Biochemist: The target is the ribosomal processing cysteine protease Prp from Thermoactinomycetaceae.

Target sequence: MIQVTITRDSQGRLERVVMDGHADFGEYGRDIVCAAVSGVAIGLANATEKLLGVRIHGDADEVSGGHLECQLPKGLAPDVEERVRLLMEAMATSLQSIADEYRSFVKVTENTL

Starting nanobody, numbered sequentially along the chain: QVQLQESGGGLVQPGGSLRLSCAASGRISGLSFMSWFRQAPGKEREFVATAFGGNGLKFYADSVQGRFTVSRDNAKNTVYLQMNSLKPEDTAVYYCAILQSTEDGEAIFYWGQGTQVTVSS

Co-folded model of the target and the binder:
Amino acid sequence: MIQVTITRDSQGRLERVVMDGHADFGEYGRDIVCAAVSGVAIGLANATEKLLGVRIHGDADEVSGGHLECQLPKGLAPDVEERVRLLMEAMATSLQSIADEYRSFVKVTENTL
Amino acid sequence: QVQLQESGGGLVQPGGSLRLSCAASGRISGLSFMSWFRQAPGKEREFVATAFGGNGLKFYADSVQGRFTVSRDNAKNTVYLQMNSLKPEDTAVYYCAILQSTEDGEAIFYWGQGTQVTVSS
Repeated sequence: MIQVTITRDSQGRLERVVMDGHADFGEYGRDIVCAAVSGVAIGLANATEKLLGVRIHGDADEVSGGHLECQLPKGLAPDVEERVRLLMEAMATSLQSIADEYRSFVKVTENTL
Repeated sequence: QVQLQESGGGLVQPGGSLRLSCAASGRISGLSFMSWFRQAPGKEREFVATAFGGNGLKFYADSVQGRFTVSRDNAKNTVYLQMNSLKPEDTAVYYCAILQSTEDGEAIFYWGQGTQVTVSS
């Protein structure tokens, strides 16, 4: 089971996306779904850095740990912050779509600060 | 409900190329994995390649990385496997497979009947 935790501020705006993978090497279908989820999250985190010059994820390639954390940085100019939030919303929306399709493999939980 | 039909197998010399096709009938999810597996005589079925959703997210077994290319045409519900630089160890029955969820959220594989690929000098 992959656990996705989405954190929003009091205004409902995206602050953080955390993914924790469950390693189940006996289930090949689970490995493929894991790869798709990781690909979406990592791809959009990398796109945020490439397009906007903003790093939202940690430096660790934690493939063996199955953990990815994306955080809205503090101190961004307002127009840059808005664009970063849009890309994080796209990430959260895409992960929710996969979770809706593959409910036995992916669970999404939302928190408010 | 999903039916799969492979084509394009055959006999080829080492170093040669083949292109497999698999046409699917029935409903195919936009979040499906259209995949290729293979089974050599006396061995377990093994993963070869998959395309998730479209052509942007693809995964390959280490043994075929750089030699095989998977692609899909969602308008035709068809997945392809371009096999280059073929080796005798690639000899197997190649199966088309689709992984997608049922309405219960359980992921199920749908399997084709397979097509023989033989690489022999």

Structural biologist: All structures and outcomes here are computed predictions, untested by experiment.

Biochemist: The first candidate carries F33I, in the nanobody's CDR1. What is the expected effect on binding?

Structural biologist: It is expected to diminish binding. Neither version settles into a reliable pose, so contacts cannot say why. The starting design remains the incumbent.

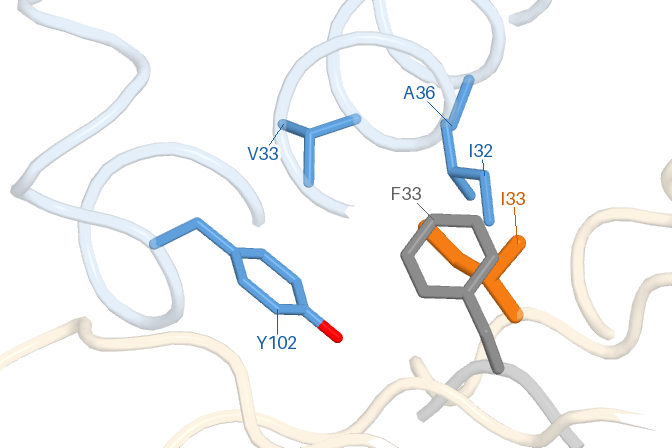
F33I near target Ile32, Val33, Ala36 and Tyr102, with the old side chain gray, the new one orange and target residues blue. Only one of the repeated predictions is pictured each time, with dashes for its possible hydrogen bonds; the description keeps to bonds found in a majority of the models.

Biochemist: Is F109L, in CDR3, a gain, a loss or neutral?

Structural biologist: A predicted gain, and the new incumbent. Where there was no dependable pose, the nanobody now docks with its Leu109 against target Tyr28. A smaller, more flexible hydrophobic side chain may fit more easily beside that ring.

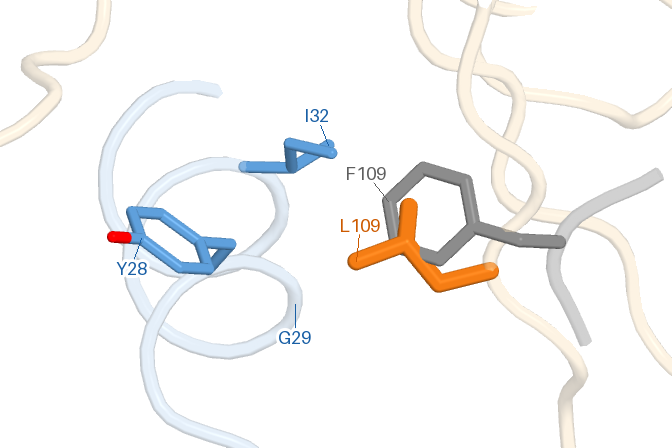
F109L with target Tyr28, Gly29 and Ile32.

Biochemist: Do T50I and F52Y together, in CDR2, make a better or a worse binder?

Structural biologist: Neither; it is predicted to stay comparable, and the incumbent stands. Nanobody position 50 still meets target Ile32, while position 52 keeps target Ile98 but loses Tyr102. The nanobody's Leu57 picks up target Val40, but its Phe47 leaves Ile32 and its Phe59 leaves Ala36 and Val40. Packing is reshuffled without net benefit.

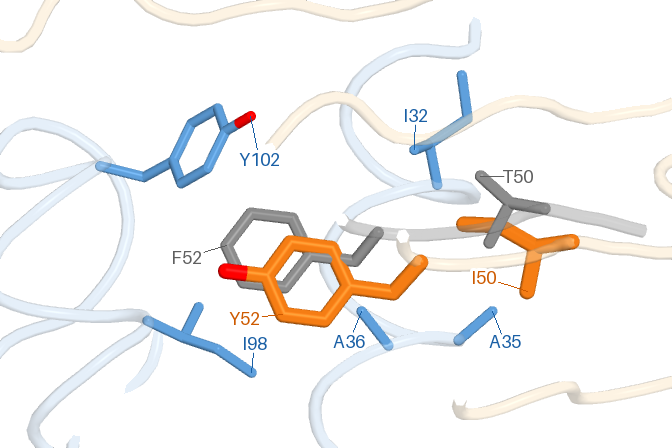
T50I and F52Y with target Ile32, Ala35, Ala36, Ile98 and Tyr102.

Biochemist: What should F33V do to binding?

Structural biologist: It is expected to diminish it sharply. The incumbent's Phe33 lies against target Ile32, Ala36 and Tyr102, and with valine no reliable pose emerges. A short, branched side chain probably cannot span that patch.

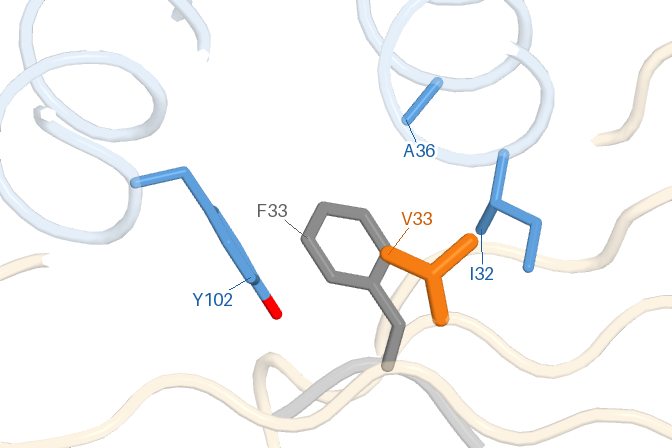
F33V with target Ile32, Ala36 and Tyr102.

Biochemist: How would you label F33A?

Structural biologist: A large predicted loss, again without a convincing pose. Alanine's methyl group would leave empty most of the space the ring fills.

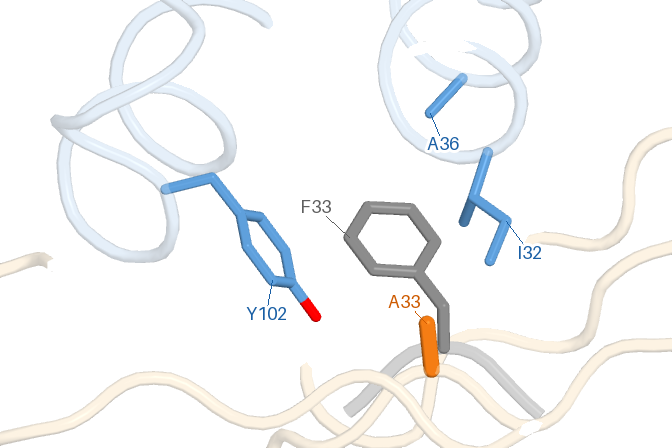
F33A with target Ile32, Ala36 and Tyr102.

Biochemist: Does F59L, in CDR2, make the binder better or worse?

Structural biologist: Worse, by prediction. Nanobody Phe59 covers target Ala35, Ala36, Gly39 and Val40, and leucine no longer reaches the valine. The nanobody's Leu57 gains target Ala36, but its Phe47 and Thr50 both come off Ile32. A broad ring seems to suit this stretch of helix, where small residues leave a flat surface.

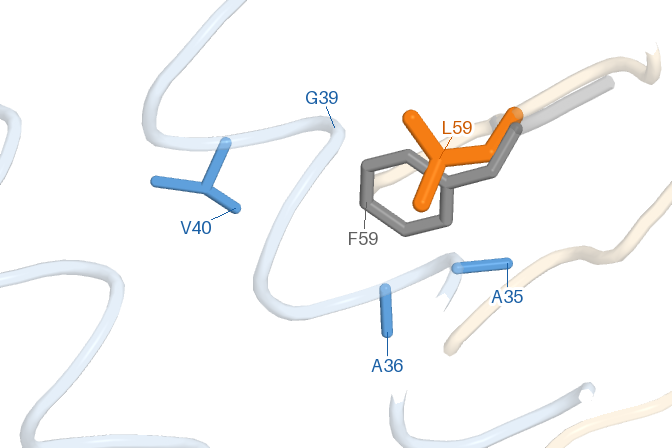
F59L with target Ala35, Ala36, Gly39 and Val40.

Biochemist: What effect is expected from I28T, in CDR1?

Structural biologist: Essentially none, so it is not kept. Neither isoleucine nor threonine touches the target consistently, which probably explains the tolerance.

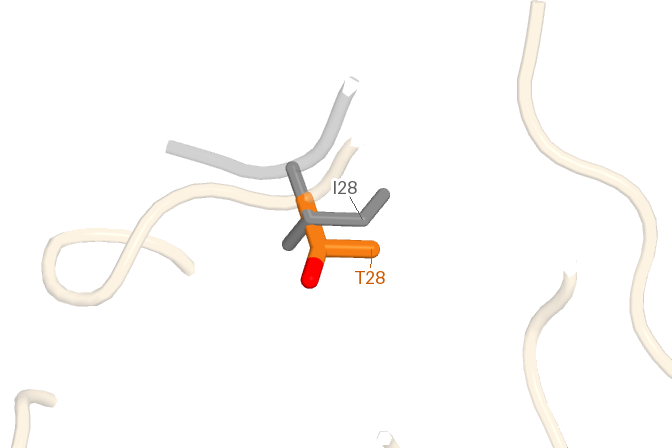
I28T, with no target residue close enough to draw.

Biochemist: Gain, loss or neutral for L99F with Q100Y, in CDR3?

Structural biologist: A heavy predicted loss. Nanobody Leu99 packs against target Ile32 and Tyr102, with a backbone hydrogen bond to the latter, while its neighbor Gln100 only grazes Tyr102. With both swaps the pose becomes unreliable. Two added rings may crowd the loop, but I cannot single out either.

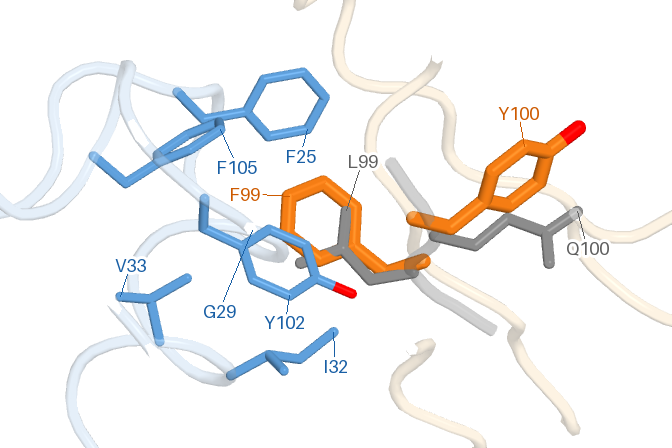
L99F and Q100Y with target Phe25, Gly29, Ile32, Val33, Tyr102 and Phe105.

Biochemist: Is the binder better or worse with F52Y alone?

Structural biologist: Better, as modelled, and it becomes the incumbent. The ring keeps target Ile98 and loses Tyr102, while nanobody Gly105 gains a backbone-to-backbone hydrogen bond with target Arg103. The added hydroxyl shows no bond of its own, so the benefit may be indirect. It also suggests that T50I offset this gain earlier.

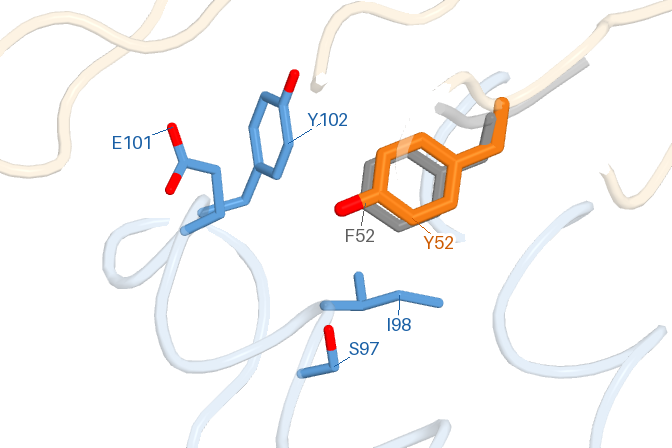
F52Y with target Ser97, Ile98, Glu101 and Tyr102.

Biochemist: What do you expect from Y52I together with E106S, in CDR3?

Structural biologist: Diminished predicted binding. Nanobody Ile52 loses hold of target Ile98, and Ser106 merely brushes target Tyr102, Ser104 and Phe105, where glutamate hydrogen-bonded to Ser104. Packing shifts elsewhere too, and nanobody Glu44 ends up near target Glu27, a pairing of like charges. Either swap could be responsible.

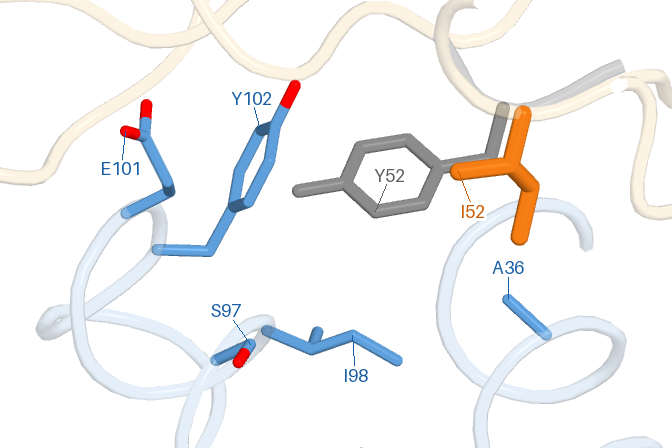
Y52I with target Ala36, Ser97, Ile98, Glu101 and Tyr102.

Biochemist: And your label for L31F, in CDR1, with E106D?

Structural biologist: A predicted gain, and both carry forward in a new incumbent. Nanobody Phe31, like the leucine, rests on target Glu101 and makes a backbone hydrogen bond to Tyr102. The shorter Asp106 preserves the bond to target Ser104, and nanobody Tyr52 now reaches target Tyr102. The fit may be snugger, though neither swap can take the credit alone.

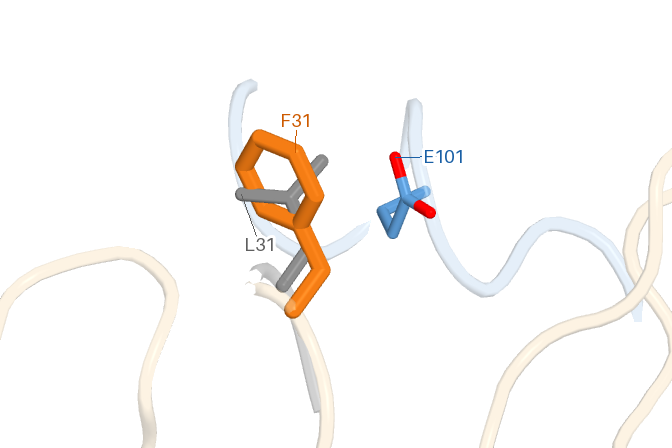
L31F with target Glu101.

Biochemist: Better or worse with G54S, in CDR2, and E103S, in CDR3?

Structural biologist: Neither; the prediction is comparable, and the incumbent stays. Nanobody position 54 has no lasting contact either way, and position 103 bonds to target Arg103 through its backbone, which serine can do as well as glutamate. Nanobody Tyr52 slips off target Tyr102 at no evident cost.

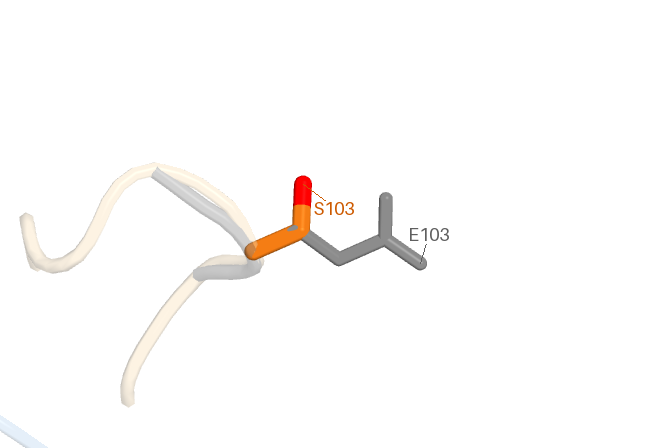
E103S, with no target residue near enough to draw.

Biochemist: How should G105D, in CDR3, affect binding?

Structural biologist: It is expected to diminish it. Nanobody Gly105 makes backbone hydrogen bonds with target Arg103 and Ser104. Aspartate trades these for a salt bridge to Arg103, and the bonds from nanobody Glu103 and Asp106 go too, although Leu99 gains target Phe105. Glycine probably permits a loop shape worth more than an exposed charge pair.

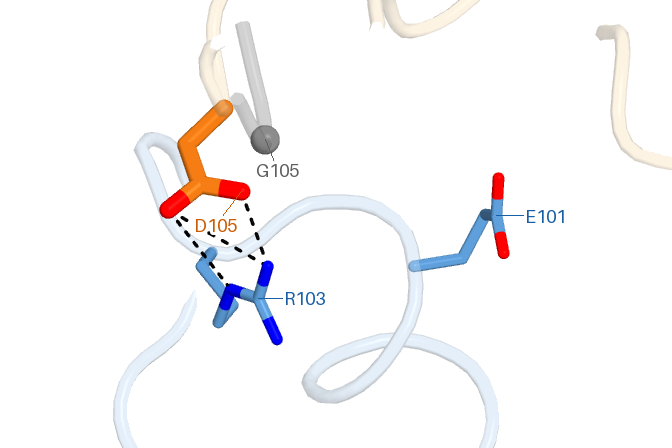
G105D with target Glu101 and Arg103.

Biochemist: Gain, loss or neutral for G54S by itself?

Structural biologist: Neutral in the prediction, and not adopted. Serine finds no steady partner. Nanobody Tyr52 again leaves target Tyr102, so that contact looks dispensable.

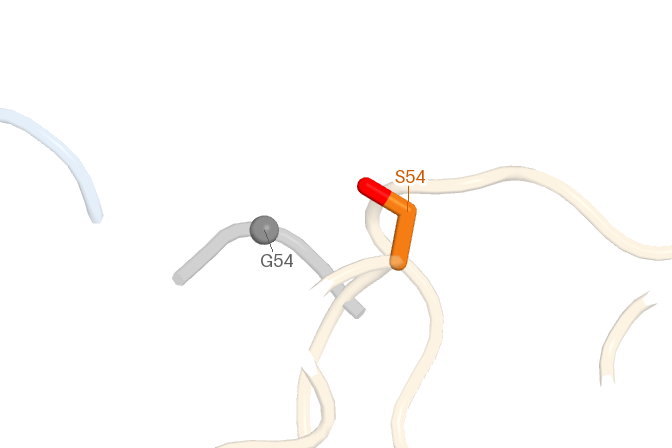
G54S, with the old binder laid onto the new pose and no target residue close enough to draw.

Biochemist: Does F33M with S101N, in CDR3, give a better or a worse binder?

Structural biologist: A much worse one, by prediction. Nanobody Met33 keeps the ring's partners and adds a backbone hydrogen bond to target Tyr102. Asn101 hydrogen-bonds to target Glu101, as serine did, and to its backbone, but no longer packs against Glu101 or Tyr102. Further along, nanobody Glu103 and Gly105 lose backbone bonds to the target's Arg103–Ser104 segment. That disturbance could explain the drop, whichever swap causes it.

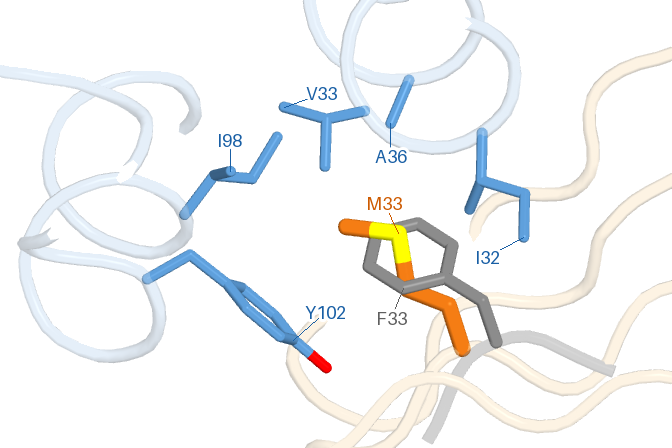
F33M with target Ile32, Val33, Ala36, Ile98 and Tyr102.

Biochemist: What is the expected effect of the reversal L109F?

Structural biologist: Binding is expected to fall steeply. Leucine touches target Tyr28, and phenylalanine adds Gly29 and Ile32, but nanobody Tyr52 loses target Tyr102 and Phe59 loses Val40. The ring may wedge the partners out of alignment, so touching more need not mean fitting better.

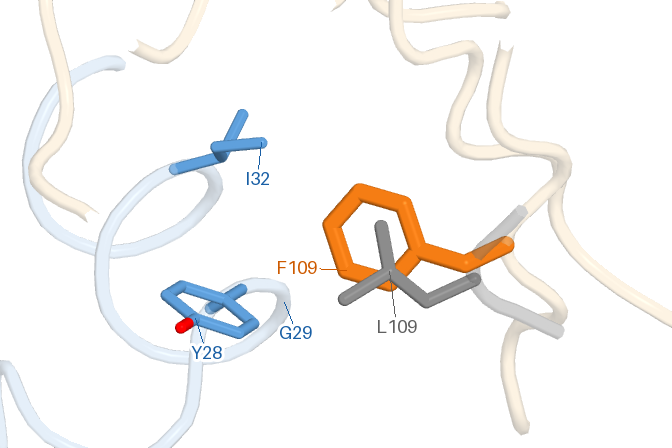
L109F with target Tyr28, Gly29 and Ile32.

Biochemist: Which label fits N55G, in CDR2?

Structural biologist: Predicted neutral, leaving the incumbent in place. Neither residue engages the target steadily, and only the contact between nanobody Tyr52 and target Tyr102 is lost.

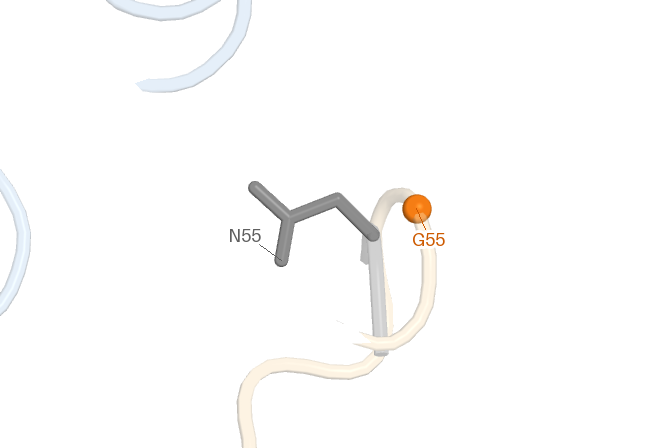
N55G, with no target residue within drawing range.

Biochemist: Better or worse with F33W and D104N, the latter in CDR3?

Structural biologist: Far worse, as modelled, with no trustworthy pose. Nanobody Asp104 had a backbone bond to target Arg103, which asparagine could in principle keep. Tryptophan may be too bulky for the patch under Phe33, but this pair cannot separate the two effects.

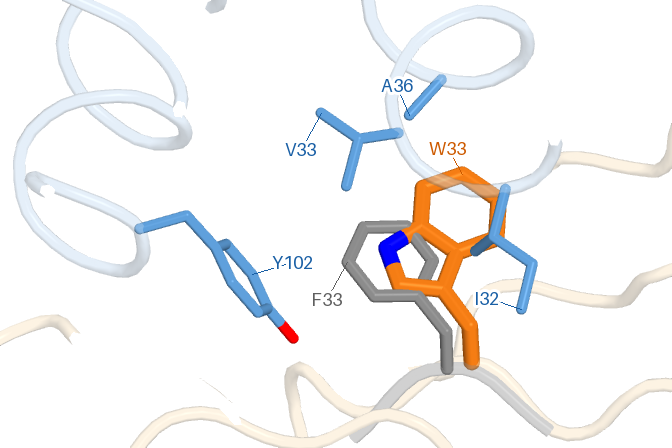
F33W with target Ile32, Val33, Ala36 and Tyr102.

Biochemist: What should F33W do on its own?

Structural biologist: It is expected to diminish binding greatly, so it could account for the pair's result. Tryptophan still meets target Ile32, Ala36 and Tyr102. However, nanobody Phe47 shifts from target Ile32 to Asp31, Thr50 also leaves Ile32, and Tyr52 leaves Tyr102. The larger ring seems to lever its neighbors away.

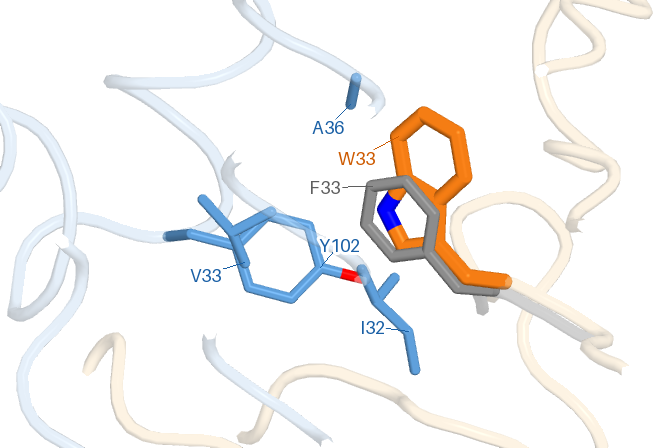
F33W alone, with target Ile32, Val33, Ala36 and Tyr102.

Biochemist: Which design comes out best overall?

Structural biologist: The incumbent carrying L31F, F52Y, E106D and F109L. It is predicted to bind far better than the start, with moderate confidence in the modelled interface.

Final sequence: QVQLQESGGGLVQPGGSLRLSCAASGRISGFSFMSWFRQAPGKEREFVATAYGGNGLKFYADSVQGRFTVSRDNAKNTVYLQMNSLKPEDTAVYYCAILQSTEDGDAILYWGQGTQVTVSS

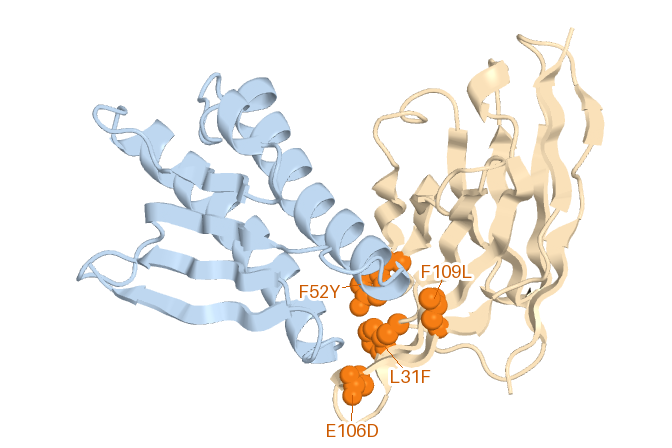
The final complex, with the target pale blue, the binder pale orange and side chains that differ from the start as orange spheres.

Biochemist: So what does this target want from a binder?

Structural biologist: The predictions favor closely fitted hydrophobic packing on its helices. Nanobody Phe33 bridges target Ile32, Ala36 and Tyr102, and every replacement tried fares worse, whether smaller or larger. Nanobody Ser35, Phe37, Phe47, Thr50 and Leu99 also gather around target Ile32. The models prefer phenylalanine at 59 over the target's flat Ala35–Val40 surface, tyrosine at 52 against target Ile98, and leucine at 109 beside target Tyr28, which framework residues Phe37, Arg45 and Trp111 also touch.

Along the target's Glu101–Ser104 stretch, they favor hydrogen bonds, many through backbone. That means keeping nanobody Gly105 and probably the small Ser101, with Phe31 and Asp106 supported as a pair. Swaps at nanobody positions 28, 54 and 55, and serine at 103, make little predicted difference. The predictions argue against extra bulk at 33 or 109, paired rings at 99 and 100, and giving up the loop's backbone bonds for a salt bridge.